A binder for this site on a BSD domain-containing protein from unclassified Amoebophrya must meet a largely helical surface on which many acidic side chains lie among a few nonpolar ones. Covering nonpolar groups is generally favorable, but taking water away from the neighboring carboxylates is costly unless they gain new partners. All structures and binding outcomes described here are computed predictions, and none has been measured.

Target sequence: MGNVQPGSGLNPGDASGGALELRSGVQSNFYPWKEIIEYVYNKANAVPATGLSRELLIQILEGIDPQVRDLTEGSNVDICDKLGLEGTFQPPTDWALALLKQIPTLQKARYEIVPRFIEEESFWSRYFSQILYIVQDELEKHGIHVEDTKLADEG

Starting design, an 88-residue minibinder: SEERARRRGILALFEAAQAAAKSGNKEEVIANLEKIAELEGHEELKELVKAYIEEFKSTDFKSAEELAKGFARLIFDYFRLMNRIRAQ

Predicted structure:
């Protein structure tokens, strides 16, 4: 008989593509990535005439994926080193919760590192600071320039 | 490992420089950055830090807030470049 049903081995829940499989293998519900990318995009000196289209958003997601995944790969010591310095940005709780569901290595890293090596608030500030850096760098590759001090001034 | 220990030493110096920047102590910021440049093994990161050392030396910061903003720009550029290097 074999597997002849449509959707076998697939996530059939949302035919409109609430979860997209990117070429890089990133499973993307645009939440919260659209919101994160828009957060950085809205700090740009000038908004491109085309705006932040769905097609551009997918390209940005594909560009940032390896760097984001790398943040939570390796030993706990390696991860703490990659998280770097505590910033002033604290993510909305909903963003953090959504990323925990999407990124298994992040869930493991948080469980093992917090609060033993890094306090909860500091962990998220560091993790999201790195994400904002990665997103800004990718936007600049697409000609979207963000004022460096605006991200550093966020409280 | 030796690379891990170097990385931790550099982060500790960045933390000290950050505290100095918040207090408005430009000379202490520069001193810590000079130590970072000495320790940094990645040539691109080293040159970035050296460029900022020269910028800070030539800049008359009017307040601790101005110095802290200049330091934050360095941190932003540094980790952006670090992330690019790690991903290659």
């Amino acid at each position: 008989m074999g597997n002849v049903q449509p959707g076998s081995g697939l996530n059939p829940g949302d035919a409109s593509g609430g979860a997209l499989e990117l070429r890089s293998g990133v499973q993307s519900n645009f939440y919260p990535w659209k919101e994160i990318i828009e957060y950085v995009y809205n700090k740009a000196n000038a908004v491109p005439a085309t705006g932040l289209s769905r097609e551009l958003l997918i390209q940005i997601l594909e560009g940032i994926d390896p760097q984001v995944r790398d943040l939570t790969e390796g030993s706990n010591v390696d991860i703490c080193d990659k998280l770097g310095l505590e910033g002033t940005f604290q993510p909305p709780t909903d963003w953090a919760l959504a990323l925990l569901k999407q990124i298994p290595t992040l869930q493991k890293a948080r469980y093992e590192i917090v609060p033993r090596f890094i306090e909860e608030e500091s962990f998220w500030s560091r993790y999201f600071s790195q994400i904002l850096y990665i997103v800004q760098d990718e936007l600049e590759k697409h000609g979207i320039h963000v004022e460096d001090t605006k991200l550093a001034d966020e409280g | 490992s030796e690379e891990r220990a170097r990385r931790r030493g550099i982060l500790a110096l960045f933390e000290a420089a950050q505290a100095a920047a918040k207090s408005g102590n430009k000379e202490e910021v520069i001193a810590n950055l000079e130590k970072i440049a000495e320790l940094e093994g990645h040539e691109e990161l080293k040159e970035l830090v050296k460029a900022y050392i020269e910028e800070f030396k030539s800049t008359d910061f009017k307040s601790a807030e101005e110095l802290a903003k200049g330091f934050a720009r360095l941190i932003f550029d540094y980790f952006r470049l670090m992330n690019r290097i790690r991903a290659q």

The binder faces the target with helices 1 and 4. Each step modifies the best design so far, called the parent, which is initially the starting design.

## Step 1: Arg8Lys and Glu15Trp

Here Arg8Lys and Glu15Trp are examined together. On helix 1, Arg8 forms a salt bridge with target Asp81, and Glu15 rests against target Leu85. Predicted binding is diminished by the pair, and the parent is retained. The variant has no reliably modelled position on the target. Lysine's shorter reach or tryptophan's bulk could be responsible, but their effects cannot be separated.

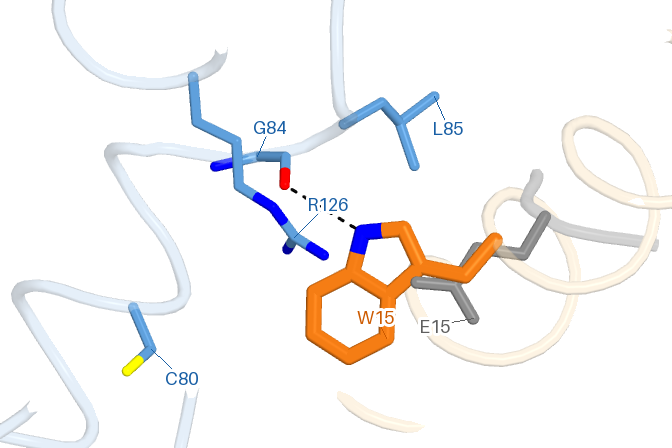
Glu15Trp is shown with the old side chain in gray, the new one in orange, and target Cys80, Gly84, Leu85 and Arg126 in blue. Here and below, any dashes link polar atoms that lie close in one sampled model; the text counts only contacts that most of the models share.

## Step 2: Asn83Leu and Arg86Tyr

On binder helix 4, Asn83 hydrogen-bonds to target Gln130 and contacts Ile134, while Arg86 grazes target Asp70 and Lys82. Combining Asn83Leu with Arg86Tyr weakens predicted binding, and neither is kept. The resulting complex is too uncertain to interpret. Leucine cannot make the amide's hydrogen bond, although the loss of arginine's charge may also contribute.

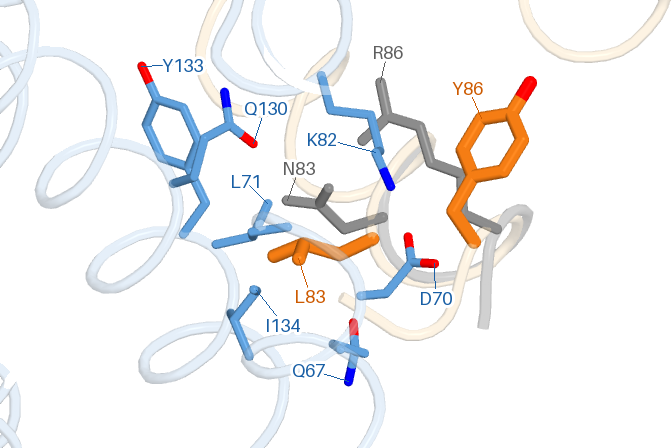
Asn83Leu and Arg86Tyr are overlaid on the parent's pose, beside target Gln67, Asp70, Leu71, Lys82, Gln130, Tyr133 and Ile134.

## Step 3: Arg84Ser

Arg84Ser shortens a helix 4 side chain that lies against target Asp137 and forms a salt bridge with it. By the model's reckoning, the variant is a weaker binder than the parent, which stays. No dependable docking emerges. Serine is neutral and probably too short to replace arginine as a partner for this carboxylate.

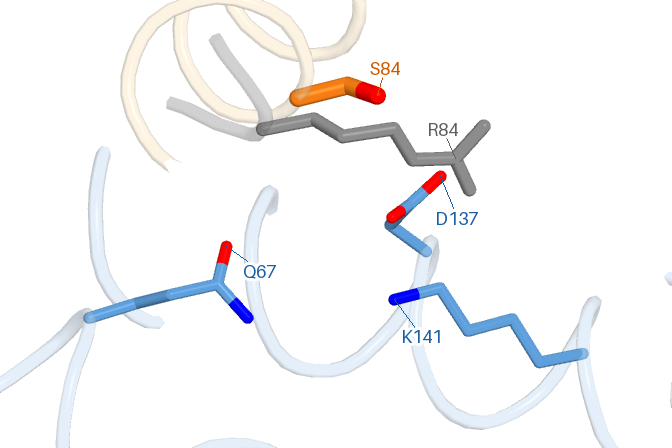
Arg84Ser is shown with target Gln67, Asp137 and Lys141.

## Step 4: Arg80Tyr

Here Arg80Tyr is examined, at a helix 4 position that pairs with target Glu140. Binding is predicted to be diminished, and the change is dropped. The tyrosine's contacts cannot be assigned with confidence, but a neutral ring is plausibly a poor substitute for a cation next to this acid.

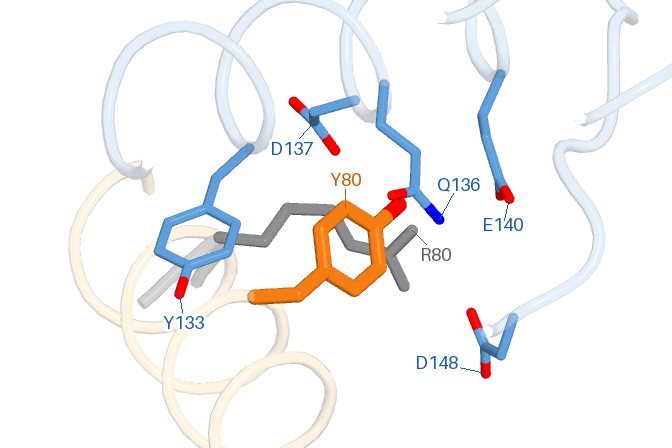
Arg80Tyr is shown with target Tyr133, Gln136, Asp137, Glu140 and Asp148.

## Step 5: Gln18Val

Gln18, on binder helix 1, only brushes target Leu85 and Glu86. Gln18Val weakens computed binding and is not carried forward. The variant's placement is uncertain, and such light original contacts do not explain the loss. One possibility is that β-branched valine suits the helix less well than glutamine.

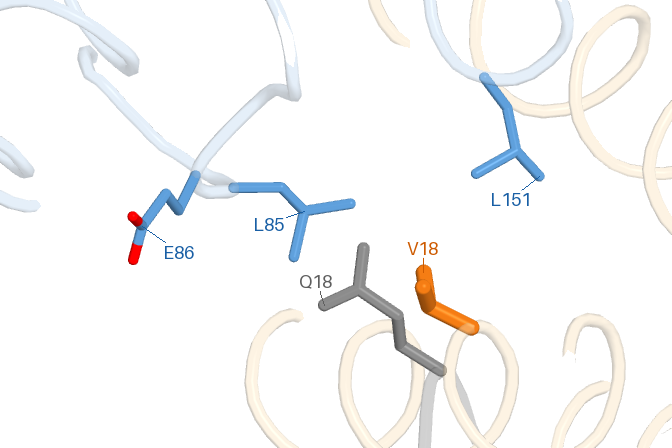
Gln18Val is shown with target Leu85, Glu86 and Leu151.

## Step 6: Phe76Leu

Phe76Leu removes a helix 4 ring that sits against target Tyr133, Gln136, Asp148 and Leu151. The model rates the variant a weaker binder than the parent, so phenylalanine stays. No well-defined binding mode is obtained. Leucine may cover less of this mixed surface while offering nothing to its polar groups.

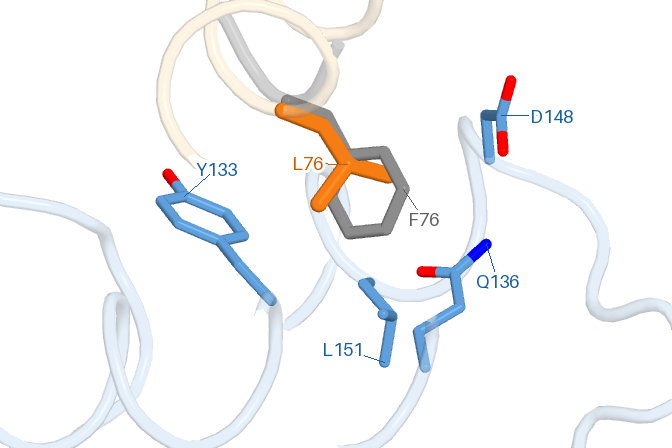
Phe76Leu is overlaid on the parent's pose, beside target Tyr133, Gln136, Asp148 and Leu151.

## Step 7: Met82Lys

Here Met82Lys is examined, at a helix 4 position with no persistent target contact. Predicted binding is greatly enhanced, and the variant becomes the parent. The new lysine forms a salt bridge with target Asp81, which likely accounts for the gain by putting an idle position to work. Elsewhere, binder Arg7 replaces Arg4 as the partner of target Asp78, binder Gln18 settles against target Leu85, and binder Phe76 loses contact with target Leu151.

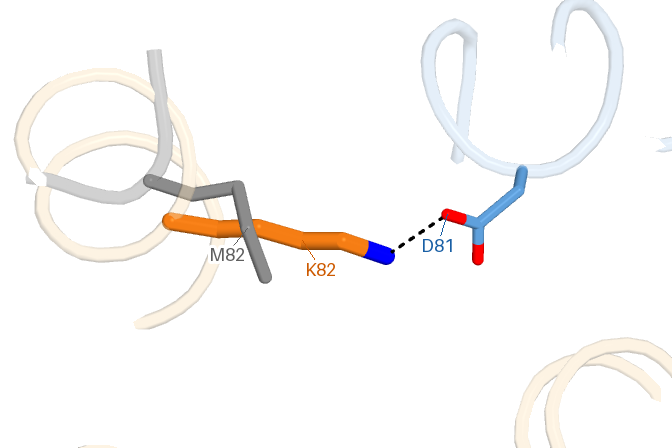
Met82Lys is shown with target Asp81.

## Step 8: Asn83Val

In the new parent, Asn83 on helix 4 still hydrogen-bonds to target Gln130. Asn83Val sharply weakens predicted binding and is discarded. The model cannot place this variant reliably. Valine is similar in size to asparagine but lacks the amide, suggesting that polar bonding matters here more than filling space.

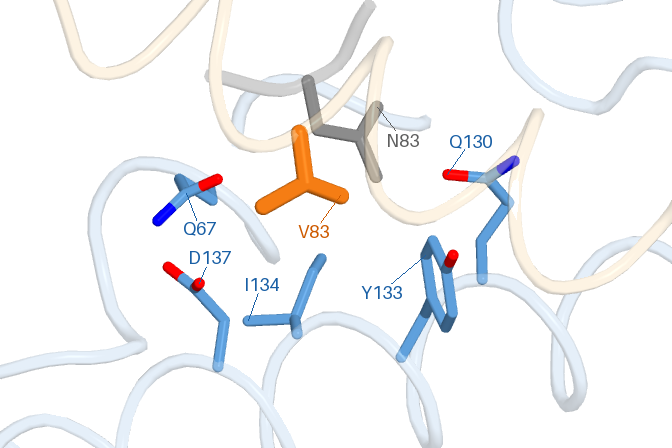
Asn83Val is shown with target Gln67, Gln130, Tyr133, Ile134 and Asp137.

## Step 9: Lys69Glu and Asn83Val

This step combines Lys69Glu and Asn83Val on helix 4. Lys69, paired with target Asp153 in the starting design, has no stable partner in the parent, whereas Asn83 bonds to target Gln130. By the model's reckoning, the variant is a far weaker binder, and the parent stands. Its bound arrangement is unresolved. Asn83Val alone suffices for a large loss, so the charge reversal can only be said to offer no rescue.

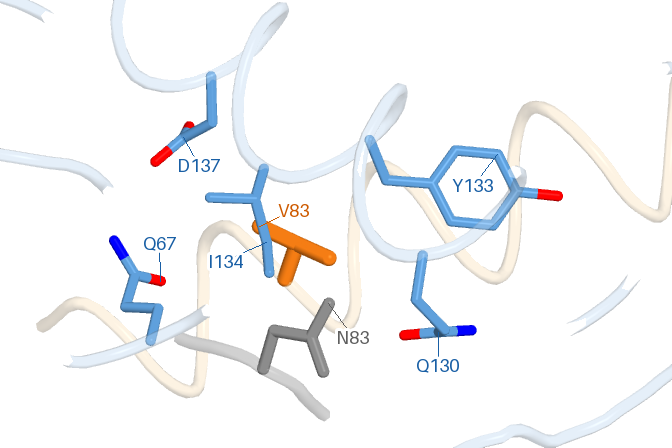
Asn83Val, one change of the pair, is shown with target Gln67, Gln130, Tyr133, Ile134 and Asp137.

## Step 10: Phe76Lys and Phe79Gly

Here Phe76Lys and Phe79Gly are examined on helix 4. Phe76 contacts target Tyr133 and Gln136, and Phe79 lies against target Gly84, Gln130 and Tyr133. Predicted binding is enhanced, and both changes enter the parent.

Lys76 contacts target Tyr133 and Leu151, hydrogen-bonds to Gln136 and forms a salt bridge with Asp148, while Gly79 only skims target Gln130 and Tyr133. The binder shifts: its Arg80 now lies along target Tyr133 and Gln136, its Arg4 regains target Asp78, and its Gln18 leaves target Leu85. Lysine's hydrocarbon stem and charged tip appear to suit this mixed patch, and removing the ring at position 79 may permit the shift. Neither change can be credited alone.

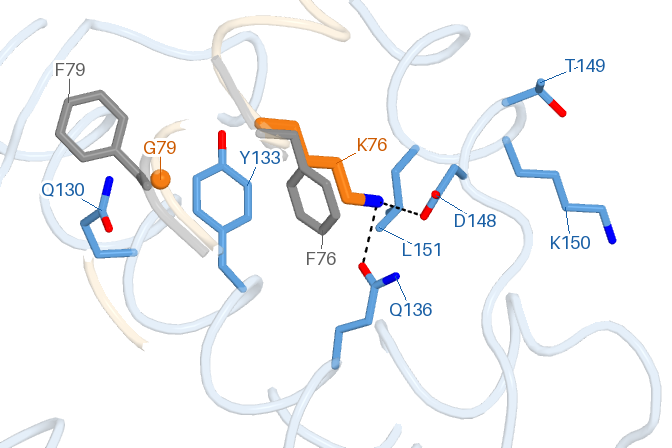
Phe76Lys and Phe79Gly are shown with target Gln130, Tyr133, Gln136, Asp148, Thr149, Lys150 and Leu151.

## Step 11: Arg86Leu

Arg86 on binder helix 4 now engages the target through a hydrogen bond to the Gln67 backbone, a salt bridge with Asp70 and packing against Lys82. Arg86Leu greatly weakens modelled binding and is rejected. Leucine scarcely reaches target Lys82, and binder Asn83 and Ala87 lose their packing against target Ile134 and Gln67, respectively. Arginine's polar contacts therefore seem to hold this end of the helix in place.

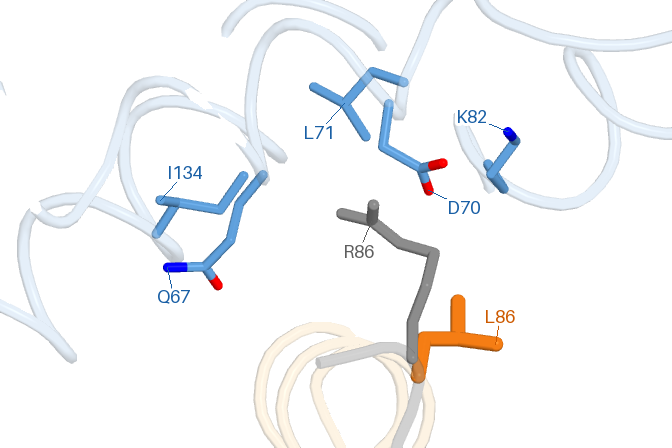
Arg86Leu is shown with target Gln67, Asp70, Leu71, Lys82 and Ile134.

## Step 12: Glu15Leu

Glu15Leu alters a helix 1 residue that touches target Leu85 and, in this parent, pairs with target Arg126. The variant is computed to be a much weaker binder than the parent, which is retained. Leucine preserves the Leu85 contact but loses the salt bridge, and binder Leu11 parts from target Gly84. Added hydrophobicity apparently cannot compensate for the missing charge pair.

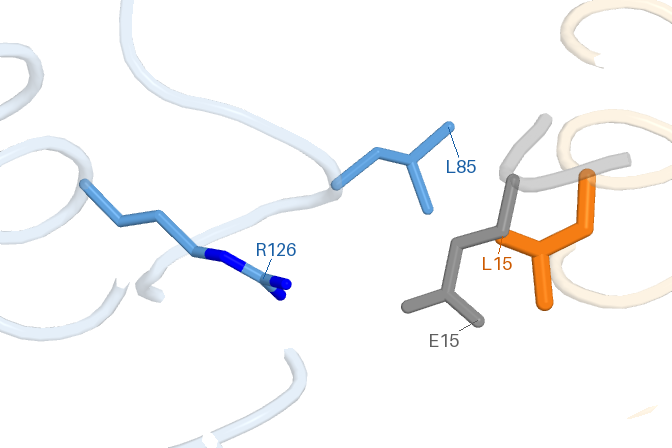
Glu15Leu is shown with target Leu85 and Arg126.

## Step 13: Arg4Ser and Arg86Gly

Here Arg4Ser and Arg86Gly are examined together. Arg4 on helix 1 pairs with target Asp78, and Arg86 on helix 4 engages target Gln67, Asp70 and Lys82. Predicted binding is greatly diminished, leaving the parent unchanged. Neither new residue holds a target contact, and binder Asn83 loses its hydrogen bond to target Gln130. Step 11 suggests that removing Arg86 could be enough, so the contribution of Arg4 remains unknown.

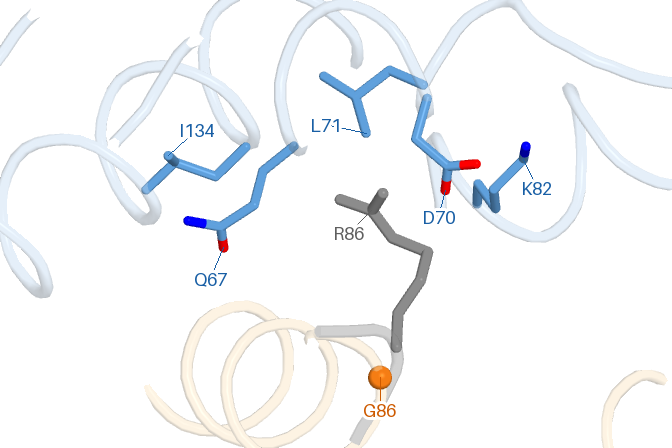
Arg86Gly is shown with target Gln67, Asp70, Leu71, Lys82 and Ile134.

## Step 14: Phe14Leu

Phe14 on binder helix 1 rests against target Leu85. Phe14Leu improves predicted binding and is carried forward. Leucine keeps that contact, and binder Gln18 returns to the same target residue. The smaller aliphatic side chain may let its neighbors fit more closely around this nonpolar spot.

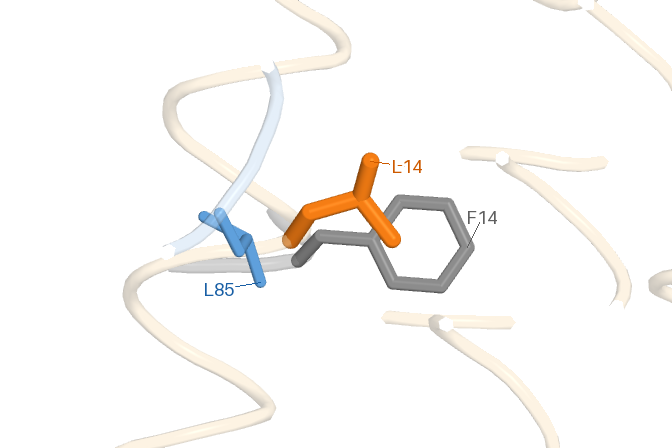
Phe14Leu is shown with target Leu85.

## Step 15: Lys76Ala

Lys76Ala truncates the helix 4 lysine that lies against target Tyr133, hydrogen-bonds to Gln136 and pairs with Asp148. By the model's reckoning, the variant is a far weaker binder than the parent, and lysine stays. Alanine still touches target Tyr133 and Asp148 but makes neither polar interaction, which suggests that lysine's reach and charged tip supply much of its value.

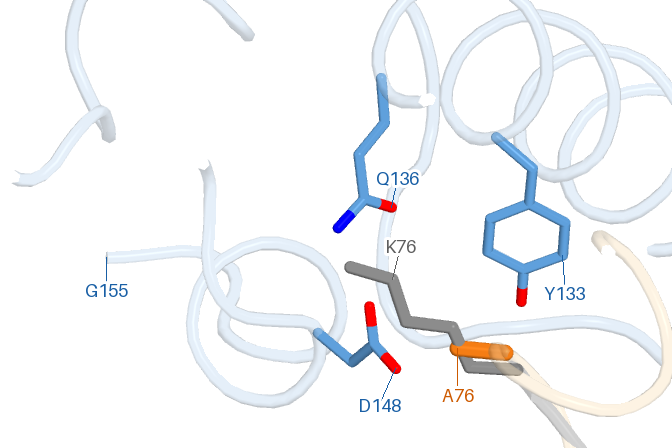
Lys76Ala is shown with target Tyr133, Gln136, Asp148 and Gly155.

## Step 16: Lys69Ala

Here Lys69Ala is examined, at a helix 4 position with no lasting target contact in the parent. Predicted binding is essentially unaffected, and the parent is kept. Alanine likewise finds no partner, consistent with a position outside the working interface.

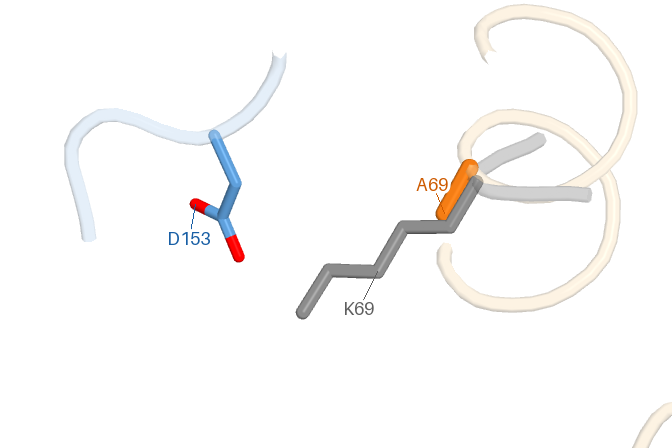
Lys69Ala is shown with target Asp153.

## Step 17: Lys82Tyr

Binder Lys82, on helix 4, forms a salt bridge with target Asp81 and a hydrogen bond to its backbone. Lys82Tyr greatly weakens predicted binding and is not adopted. Tyrosine makes no sustained contact. Binder Arg7 gains a backbone hydrogen bond to target Asp81, and binder Arg8 a salt bridge with it, but binder Arg4, Arg7 and Asn83 lose contacts with target Val77, Asp78 and Ile134, respectively. Since neither methionine nor tyrosine engages the target, position 82 probably needs a cation.

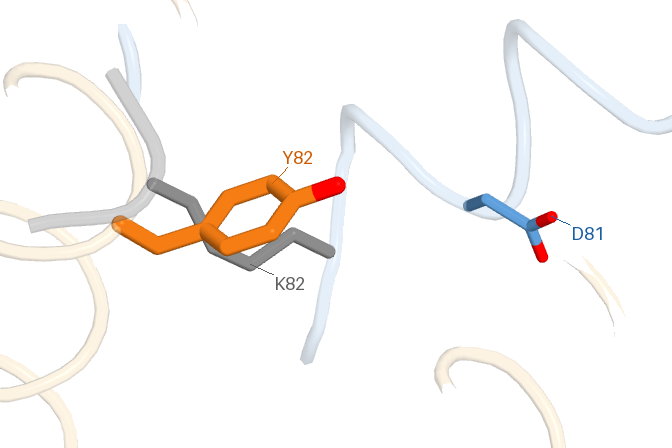
Lys82Tyr is shown with target Asp81.

## The final design and the target's preferences

The best design is the parent from step 14, carrying Phe14Leu, Phe76Lys, Phe79Gly and Met82Lys. It is predicted to bind far better than the starting design, and its interface is modelled with confidence.

Final sequence: SEERARRRGILALLEAAQAAAKSGNKEEVIANLEKIAELEGHEELKELVKAYIEEFKSTDFKSAEELAKGFARLIKDYGRLKNRIRAQ

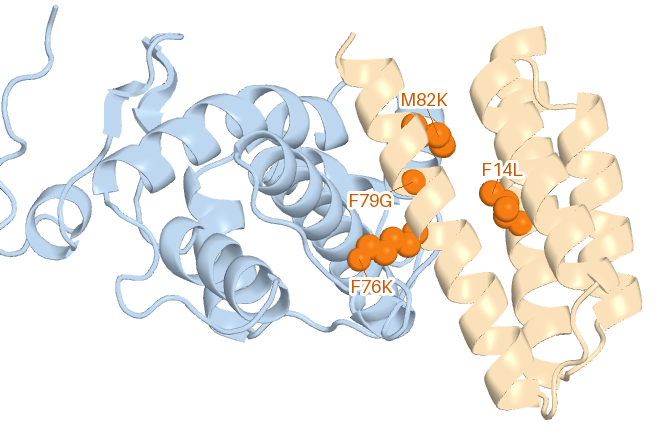
The final complex is shown with the target in pale blue, the binder in pale orange, and side chains that differ from the start as orange spheres.

The predictions favor long, positively charged side chains aimed at particular target carboxylates. On helix 4, binder Lys76 meets target Asp148, Arg80 meets Asp137 and Glu140, Lys82 meets Asp81, Arg84 meets Asp137, and Arg86 meets Asp70. Placement appears to matter more than net charge, since the unpaired Lys69 is dispensable. The same helix favors an amide at position 83 for target Gln130, and accepts glycine at 79, though this is tested only alongside Lys76.

On helix 1, the predictions favor leucine over phenylalanine at position 14 and glutamine over valine at 18, both against target Leu85, with glutamate at 15 to answer target Arg126. Binder Leu11 and Ile75 add nonpolar packing, and Arg4 and Arg7 pair with target Asp78, but none of these is tested alone. The changes to avoid, by these predictions, are those that trade an engaged charge or amide for a short, aliphatic or aromatic side chain, even when the replacement still touches the target.